# Designing a minibinder for a mycobacterial thioesterase domain

The target is a thioesterase domain-containing protein from Mycobacteriales.

Target sequence: MTADIFELFELIGYRDAPGSDDEAVVELPVARHVVNTNGGLQGGLLATLVDTAAGKLAMRQLPPGHSVVTSDLNLRYLRPVTAGAARAVARLVHSGKRSMVIQVEIFTVPDNDLAVVASVSFAKIRVKEAAT

Starting binder sequence: SISQFKSFAEAFEYAEKEIKKNKKKMEKGSEEAKEKYIQNWVFYLDVVVSFFFEQQELRRRGELSRKFLSPAPASAGFRLDEDGNLFFFFFFFS

All structures and effects here are computed by a predictive model, not measured.

## 1. M to Y at position 26

Q: What follows from changing M to Y at position 26, in the binder's first helix?

A: The complex is predicted to be about as stable as before. Methionine and tyrosine both rest against target L11, so the ring seems to offer this leucine nothing that the flexible chain does not. The starting sequence remains the working design.

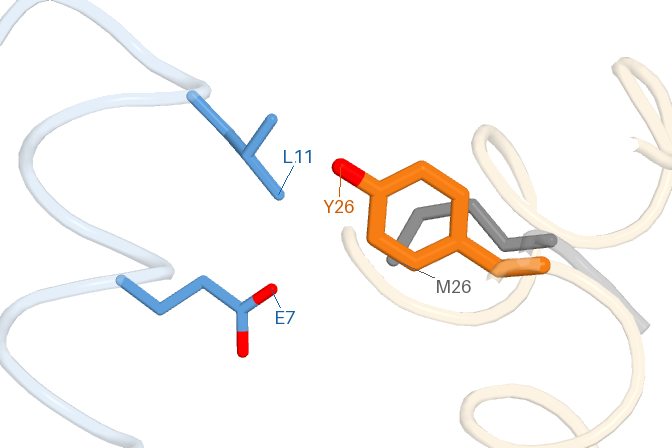
M to Y at binder position 26 near target E7 and L11, with the old side chain gray, the new one orange and target residues blue. These views use one predicted model apiece and draw its polar contacts as dashes; the discussion ignores those that don't recur across predictions.

## 2. F to M at position 90

Q: How does the complex respond to F to M at position 90, in a binder loop?

A: Predicted stability holds steady. The phenylalanine touches target I5, whereas methionine lies against target D51, G55 and F122. Binder F88 takes over the I5 contact and binder K20 reaches target M1, which may offset the loss of the ring. The mutation is not kept.

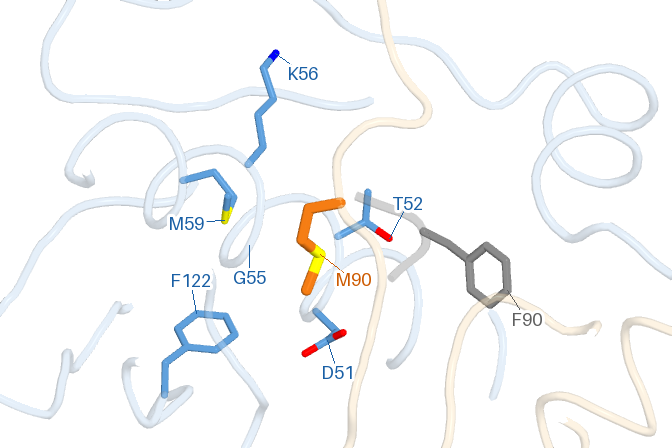
F to M at binder position 90, with the old binder laid onto the new pose, near target D51, G55 and F122.

## 3. V to Q at position 42

Q: What does V to Q at position 42 do in the binder's second helix?

A: It is predicted to destabilize the complex strongly. Valine sits against target Q42. Glutamine keeps that contact, touches target L45, and hydrogen bonds to target Q42 and the backbone of target H33. However, the binder shifts: its M26 leaves target L11, and its Y37 loses both packing and a hydrogen bond with target E7.

New contacts from binder F87 to target I125 and binder F90 to target G55 do not make up the difference. The longer, polar side chain probably finds its partners at the expense of the wider fit, and the working design keeps valine.

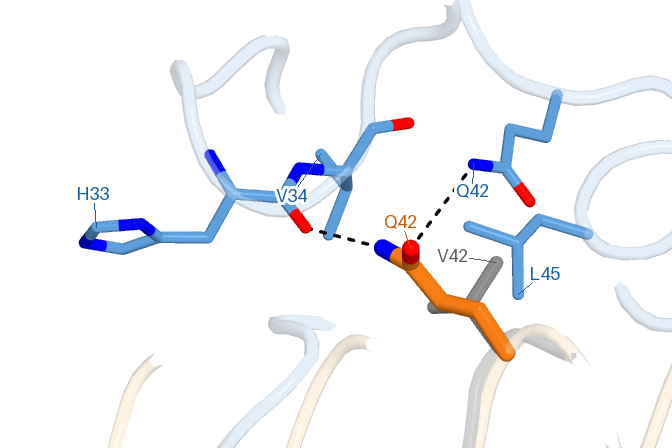
V to Q at binder position 42, with target H33, V34, Q42 and L45.

## 4. V to Y at position 49

Q: Farther along the same helix, what comes of V to Y at position 49?

A: This mutation is predicted to stabilize the complex. Valine reaches only target G44 and A47. Tyrosine spreads across target A47, T48, D51 and L73 and hydrogen bonds to D51. The likely benefit is a ring large enough to span a target helix and strand, tipped with a hydroxyl that suits the aspartate. This mutant becomes the working design.

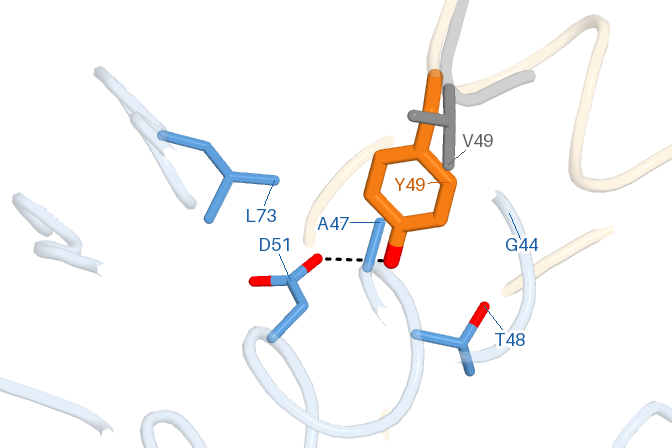
V to Y at binder position 49, with target G44, A47, T48, D51 and L73.

## 5. W to R at position 41

Q: How does the design fare with W to R at position 41, also in the second helix?

A: Arginine is predicted to destabilize the complex. Tryptophan covers target D4, I5 and L8, while arginine forms a salt bridge with D4 and stays against L8 but gives up I5. The pose moves, and although contacts form elsewhere, binder M26 parts from target L11 and binder Y37 from target E7. A charge pair seems a poor substitute for a broad ring on this largely nonpolar patch, so tryptophan stays.

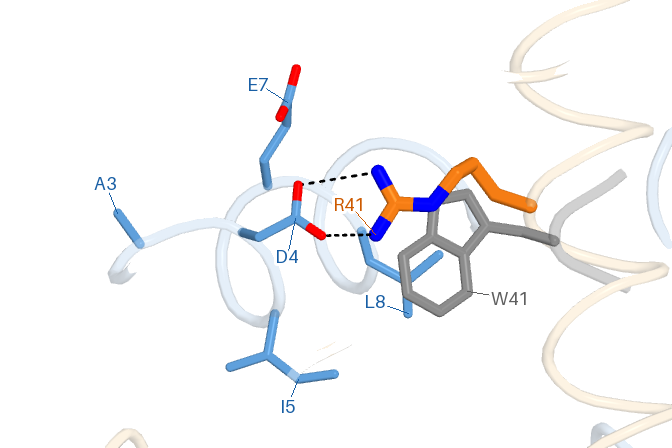
W to R at binder position 41, with target D4, I5, E7 and L8.

## 6. F to V at position 52

Q: What happens when the second helix takes F to V at position 52?

A: Predicted stability is essentially unchanged. Phenylalanine lies over target T70, D72 and L73, and the shorter valine has no lasting target contact. Binder Y49 trades packing against target D51 for target G44, while binder F92 meets target T52. The ring appears dispensable in this setting, but the mutation is not adopted.

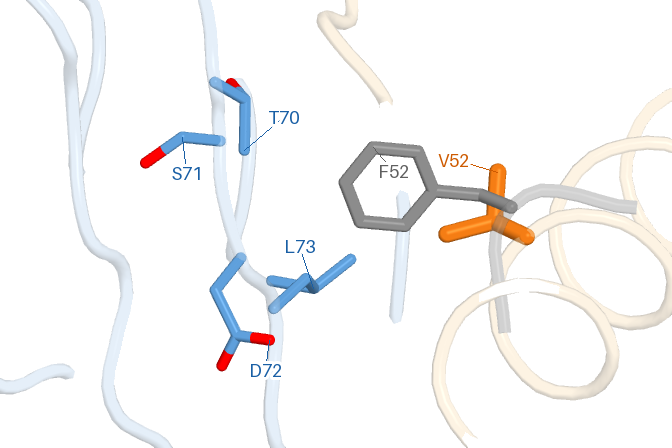
F to V at binder position 52, with target T70, S71, D72 and L73.

## 7. L to N at position 80

Q: What is the effect of L to N at position 80, in the binder's first strand?

A: The mutation is predicted to be neutral. Neither the nonpolar leucine nor the polar asparagine engages the target consistently, which may be why the swap matters little even though the pose shifts. The working design retains leucine.

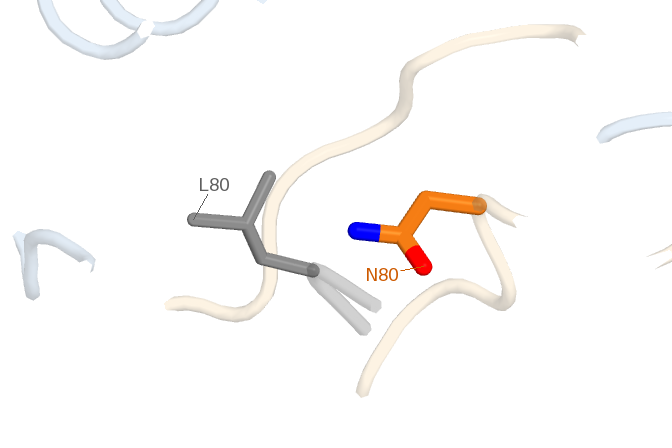
L to N at binder position 80, with the old binder laid onto the new pose and no target residue close enough to draw.

## 8. K to I at position 23

Q: Back in the first helix, how does K to I at position 23 turn out?

A: It is predicted neither to stabilize nor to destabilize the complex. Lysine forms a salt bridge with target E7, whereas isoleucine only grazes target T2. This suggests that the charge pair contributes little, as is common for salt bridges exposed to water. Lysine stays in place.

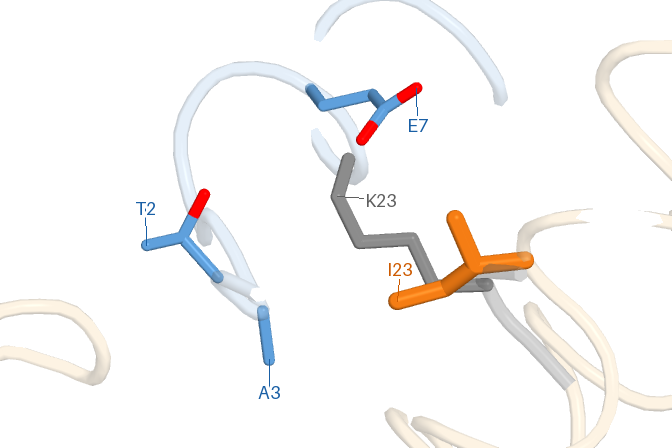
K to I at binder position 23, with target T2, A3 and E7.

## 9. F to L at position 78

Q: What does F to L at position 78, in the first strand, mean for the complex?

A: Its modelled stability stays about level. Both side chains are hydrophobic and neither keeps up a contact with the target, so there is apparently little at stake for the interface. The mutant is set aside.

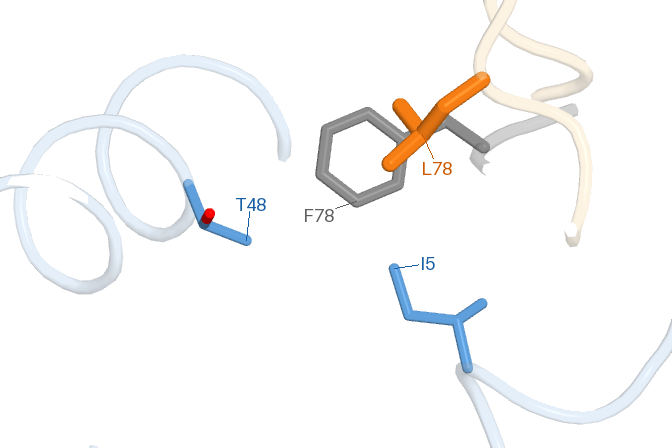
F to L at binder position 78, with target I5 and T48.

## 10. Q to L at position 55

Q: What follows from Q to L at position 55, in the second helix?

A: Leucine is predicted to stabilize the complex strongly. Neither residue makes a persistent target contact, so direct contacts do not explain the gain. Elsewhere, binder L45 meets target I5, binder F91 meets target F9 and binder F92 meets target T52, while binder F52 leaves target D72.

Leucine favors helices and nonpolar surroundings, so it may settle the binder's own fold and position other side chains, though this is only an inference. The mutation joins Y49 in the working design.

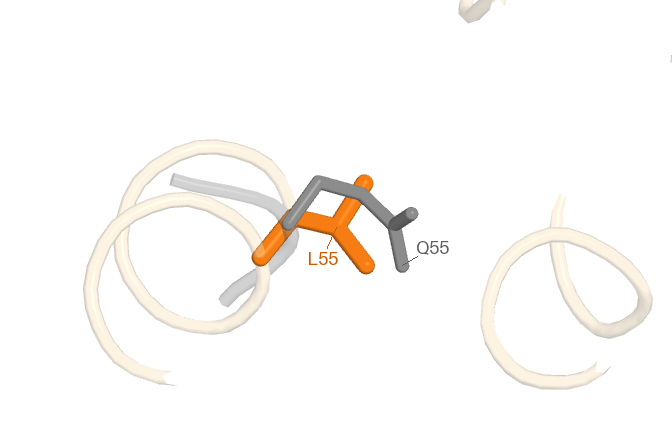
Q to L at binder position 55, with no target residue close enough to draw.

## 11. L to W at position 45

Q: How does the complex take L to W at position 45 of the binder, in its second helix?

A: The mutation is predicted to destabilize it. Leucine touches target I5, and tryptophan extends over target A3, D4, I5 and T48. Its neighbors rearrange: binder W41 exchanges target D4 for A3 and E7, binder K23 loses a salt bridge with target D4, and binder M26 leaves target L11. The bulky ring probably disturbs the surrounding fit by more than its added contact is worth. Leucine is retained.

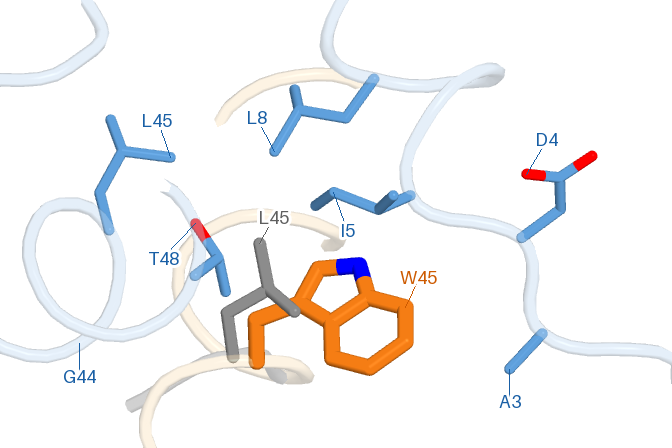
L to W at binder position 45, with target A3, D4, I5 and T48 among the residues drawn.

## 12. F to L at position 92

Q: What comes of F to L at position 92, in the loop at the binder's C terminus?

A: No appreciable change in stability is predicted. Phenylalanine nestles against target T52, G55, M59 and V68, and its backbone hydrogen bonds to target S67. Leucine merely brushes target S67 and I125. Binder F93 moves onto target T52 and G55, so the adjacent ring may compensate. The working design keeps F92.

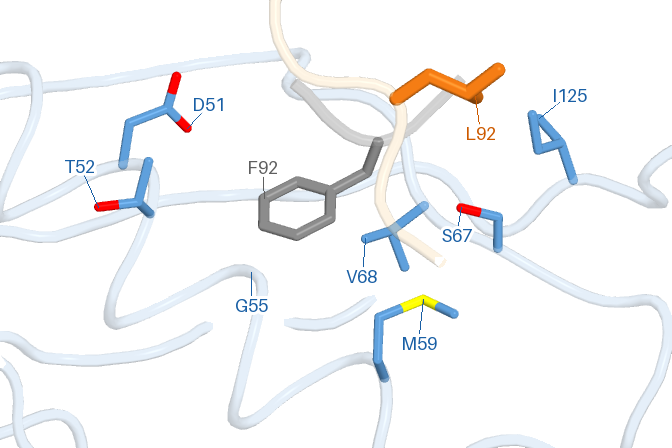
F to L at binder position 92, with target T52, G55, M59, S67, V68 and I125.

## 13. D to E at position 46

Q: What does D to E at position 46 do in the second helix?

A: The mutant matches the working design in predicted stability. Aspartate hydrogen bonds to the backbone of target G44. Glutamate, with the same charge on a longer chain, only skims target Q42 and G44. Binder F91 and F92 also lose some contacts, yet none of these losses appears decisive. Aspartate remains.

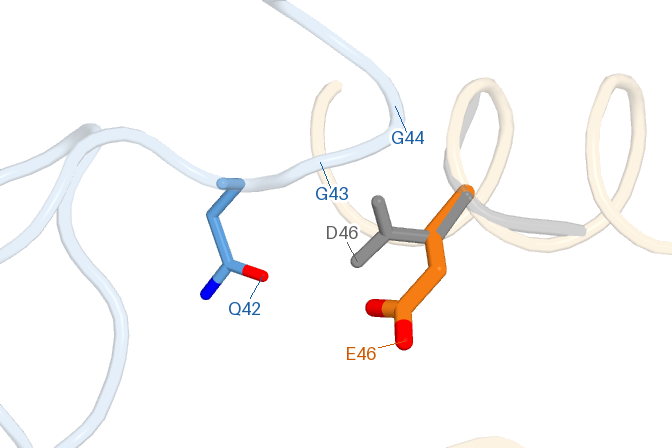
D to E at binder position 46, with target Q42, G43 and G44.

## 14. L to N at position 45

Q: How does the binder fare with L to N at position 45 of its second helix?

A: Asparagine is predicted to destabilize the complex. It replaces leucine's contact with target I5 by hydrogen bonds to target T48 and the backbone of target G44. Despite some gains elsewhere, binder I38 loses target L8 and I12, and binder M26 loses target L11.

The new bonds may not repay the cost of taking an amide out of water and loosening nonpolar contacts. Together with the tryptophan mutant, this suggests that the site prefers a medium-sized hydrophobic residue, and leucine stays.

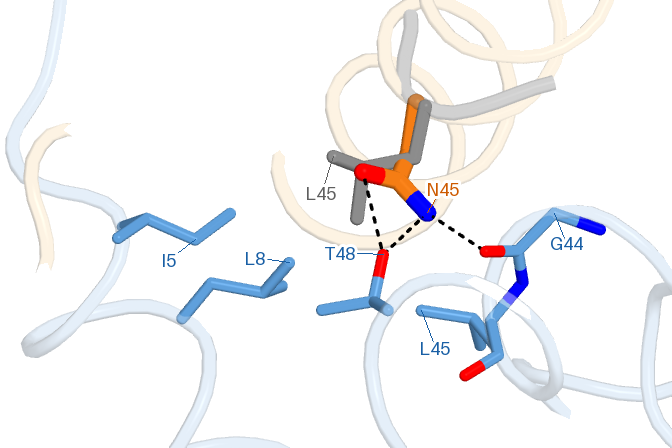
L to N at binder position 45, with target I5, L8, G44, L45 and T48.

## 15. F to V at position 92

Q: In the C-terminal loop again, what is the effect of F to V at position 92?

A: Computed stability is much the same. Valine gives up the ring's hold on target T52, G55, M59 and V68 and makes only glancing contact with target S67 and A130. As in the leucine mutant, binder F93 takes up target T52 and G55, which again suggests compensation. The mutation is not carried forward.

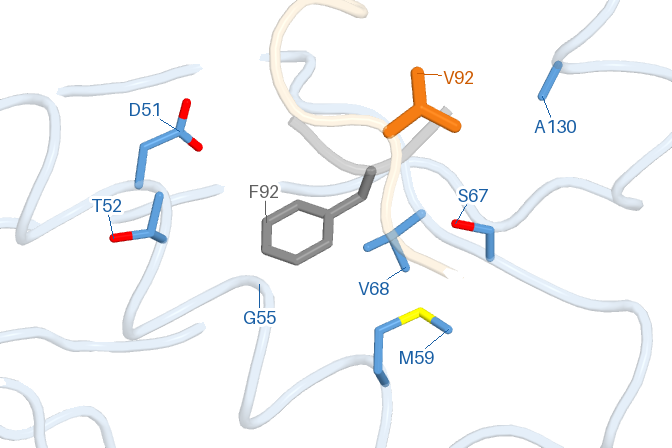
F to V at binder position 92, with target T52, G55, M59, S67, V68 and A130.

## 16. R to N at position 59

Q: What happens with R to N at position 59, in the second helix?

A: The predicted effect on stability is negligible. Arginine forms a salt bridge with target D72 and a hydrogen bond to the backbone of target S71, while the shorter asparagine finds no regular partner on the target. These polar links seem to bear little of the load. The working design keeps arginine.

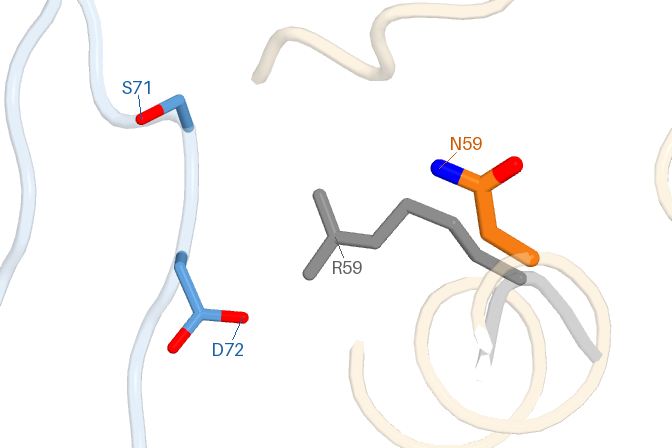
R to N at binder position 59, with target S71 and D72.

## 17. I to V at position 19

Q: How does I to V at position 19, in the first helix, affect the complex?

A: It is predicted to leave stability about where it is. Isoleucine lightly touches target M1, and valine sits more firmly against it. These similar branched side chains appear interchangeable here, and the mutation is not kept.

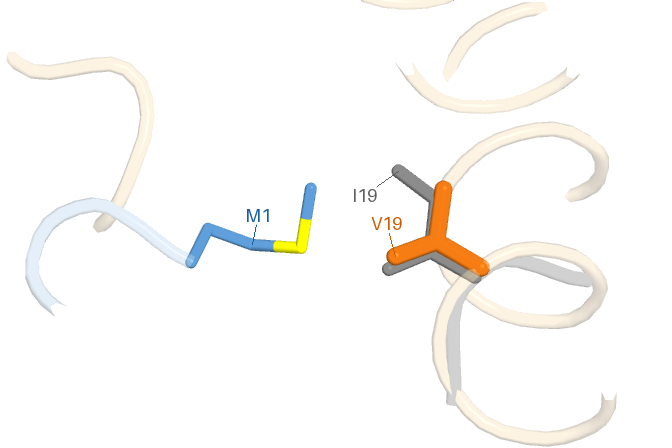
I to V at binder position 19, with target M1.

## The best design and what the predictions favor

The best design of the series carries V to Y at position 49 and Q to L at position 55. Together they are predicted to stabilize the complex strongly relative to the start, and the interface is modelled with confidence.

Final binder sequence: SISQFKSFAEAFEYAEKEIKKNKKKMEKGSEEAKEKYIQNWVFYLDVVYSFFFELQELRRRGELSRKFLSPAPASAGFRLDEDGNLFFFFFFFS

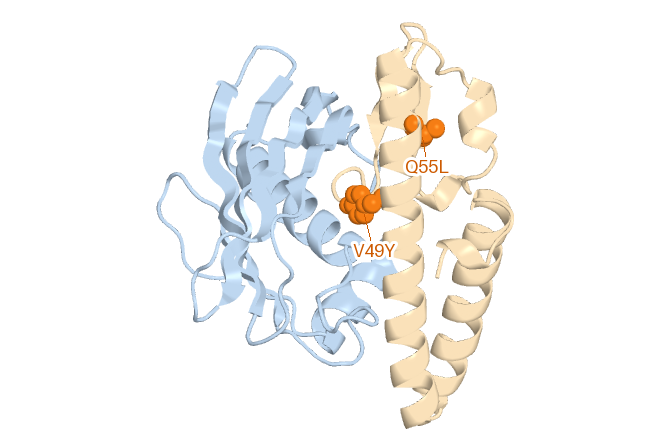
The whole final complex, with the target pale blue, the binder pale orange and the side chains that differ from the start as orange spheres.

The predictions favor a largely hydrophobic interface carried by the binder's second helix. They prefer a broad aromatic ring at position 41 against target D4, I5 and L8, a small nonpolar residue at 42 beside target Q42, and a medium-sized hydrophobic one at 45 against target I5. At binder position 49 they favor tyrosine, which spans target A47, T48 and L73 and hydrogen bonds to target D51. At 55 they prefer leucine to glutamine, even without direct contact.

Binder Y37, I38 and F53 and the phenylalanines from 87 to 92 extend the modelled interface, although most of these are not tested individually. Single replacements of binder F52, F90 or F92 are tolerated, perhaps because neighbors compensate, as is losing the polar link made by binder K23, D46 or R59.

The predictions argue against trading nonpolar fit at binder positions 41, 42 and 45 for a salt bridge or hydrogen bonds, and against a bulky ring at 45. Each of those mutants gains local interactions while losing contacts along the target helix that bears E7 and L11, so the favored side chain is one that fills its own site and leaves its neighbors seated.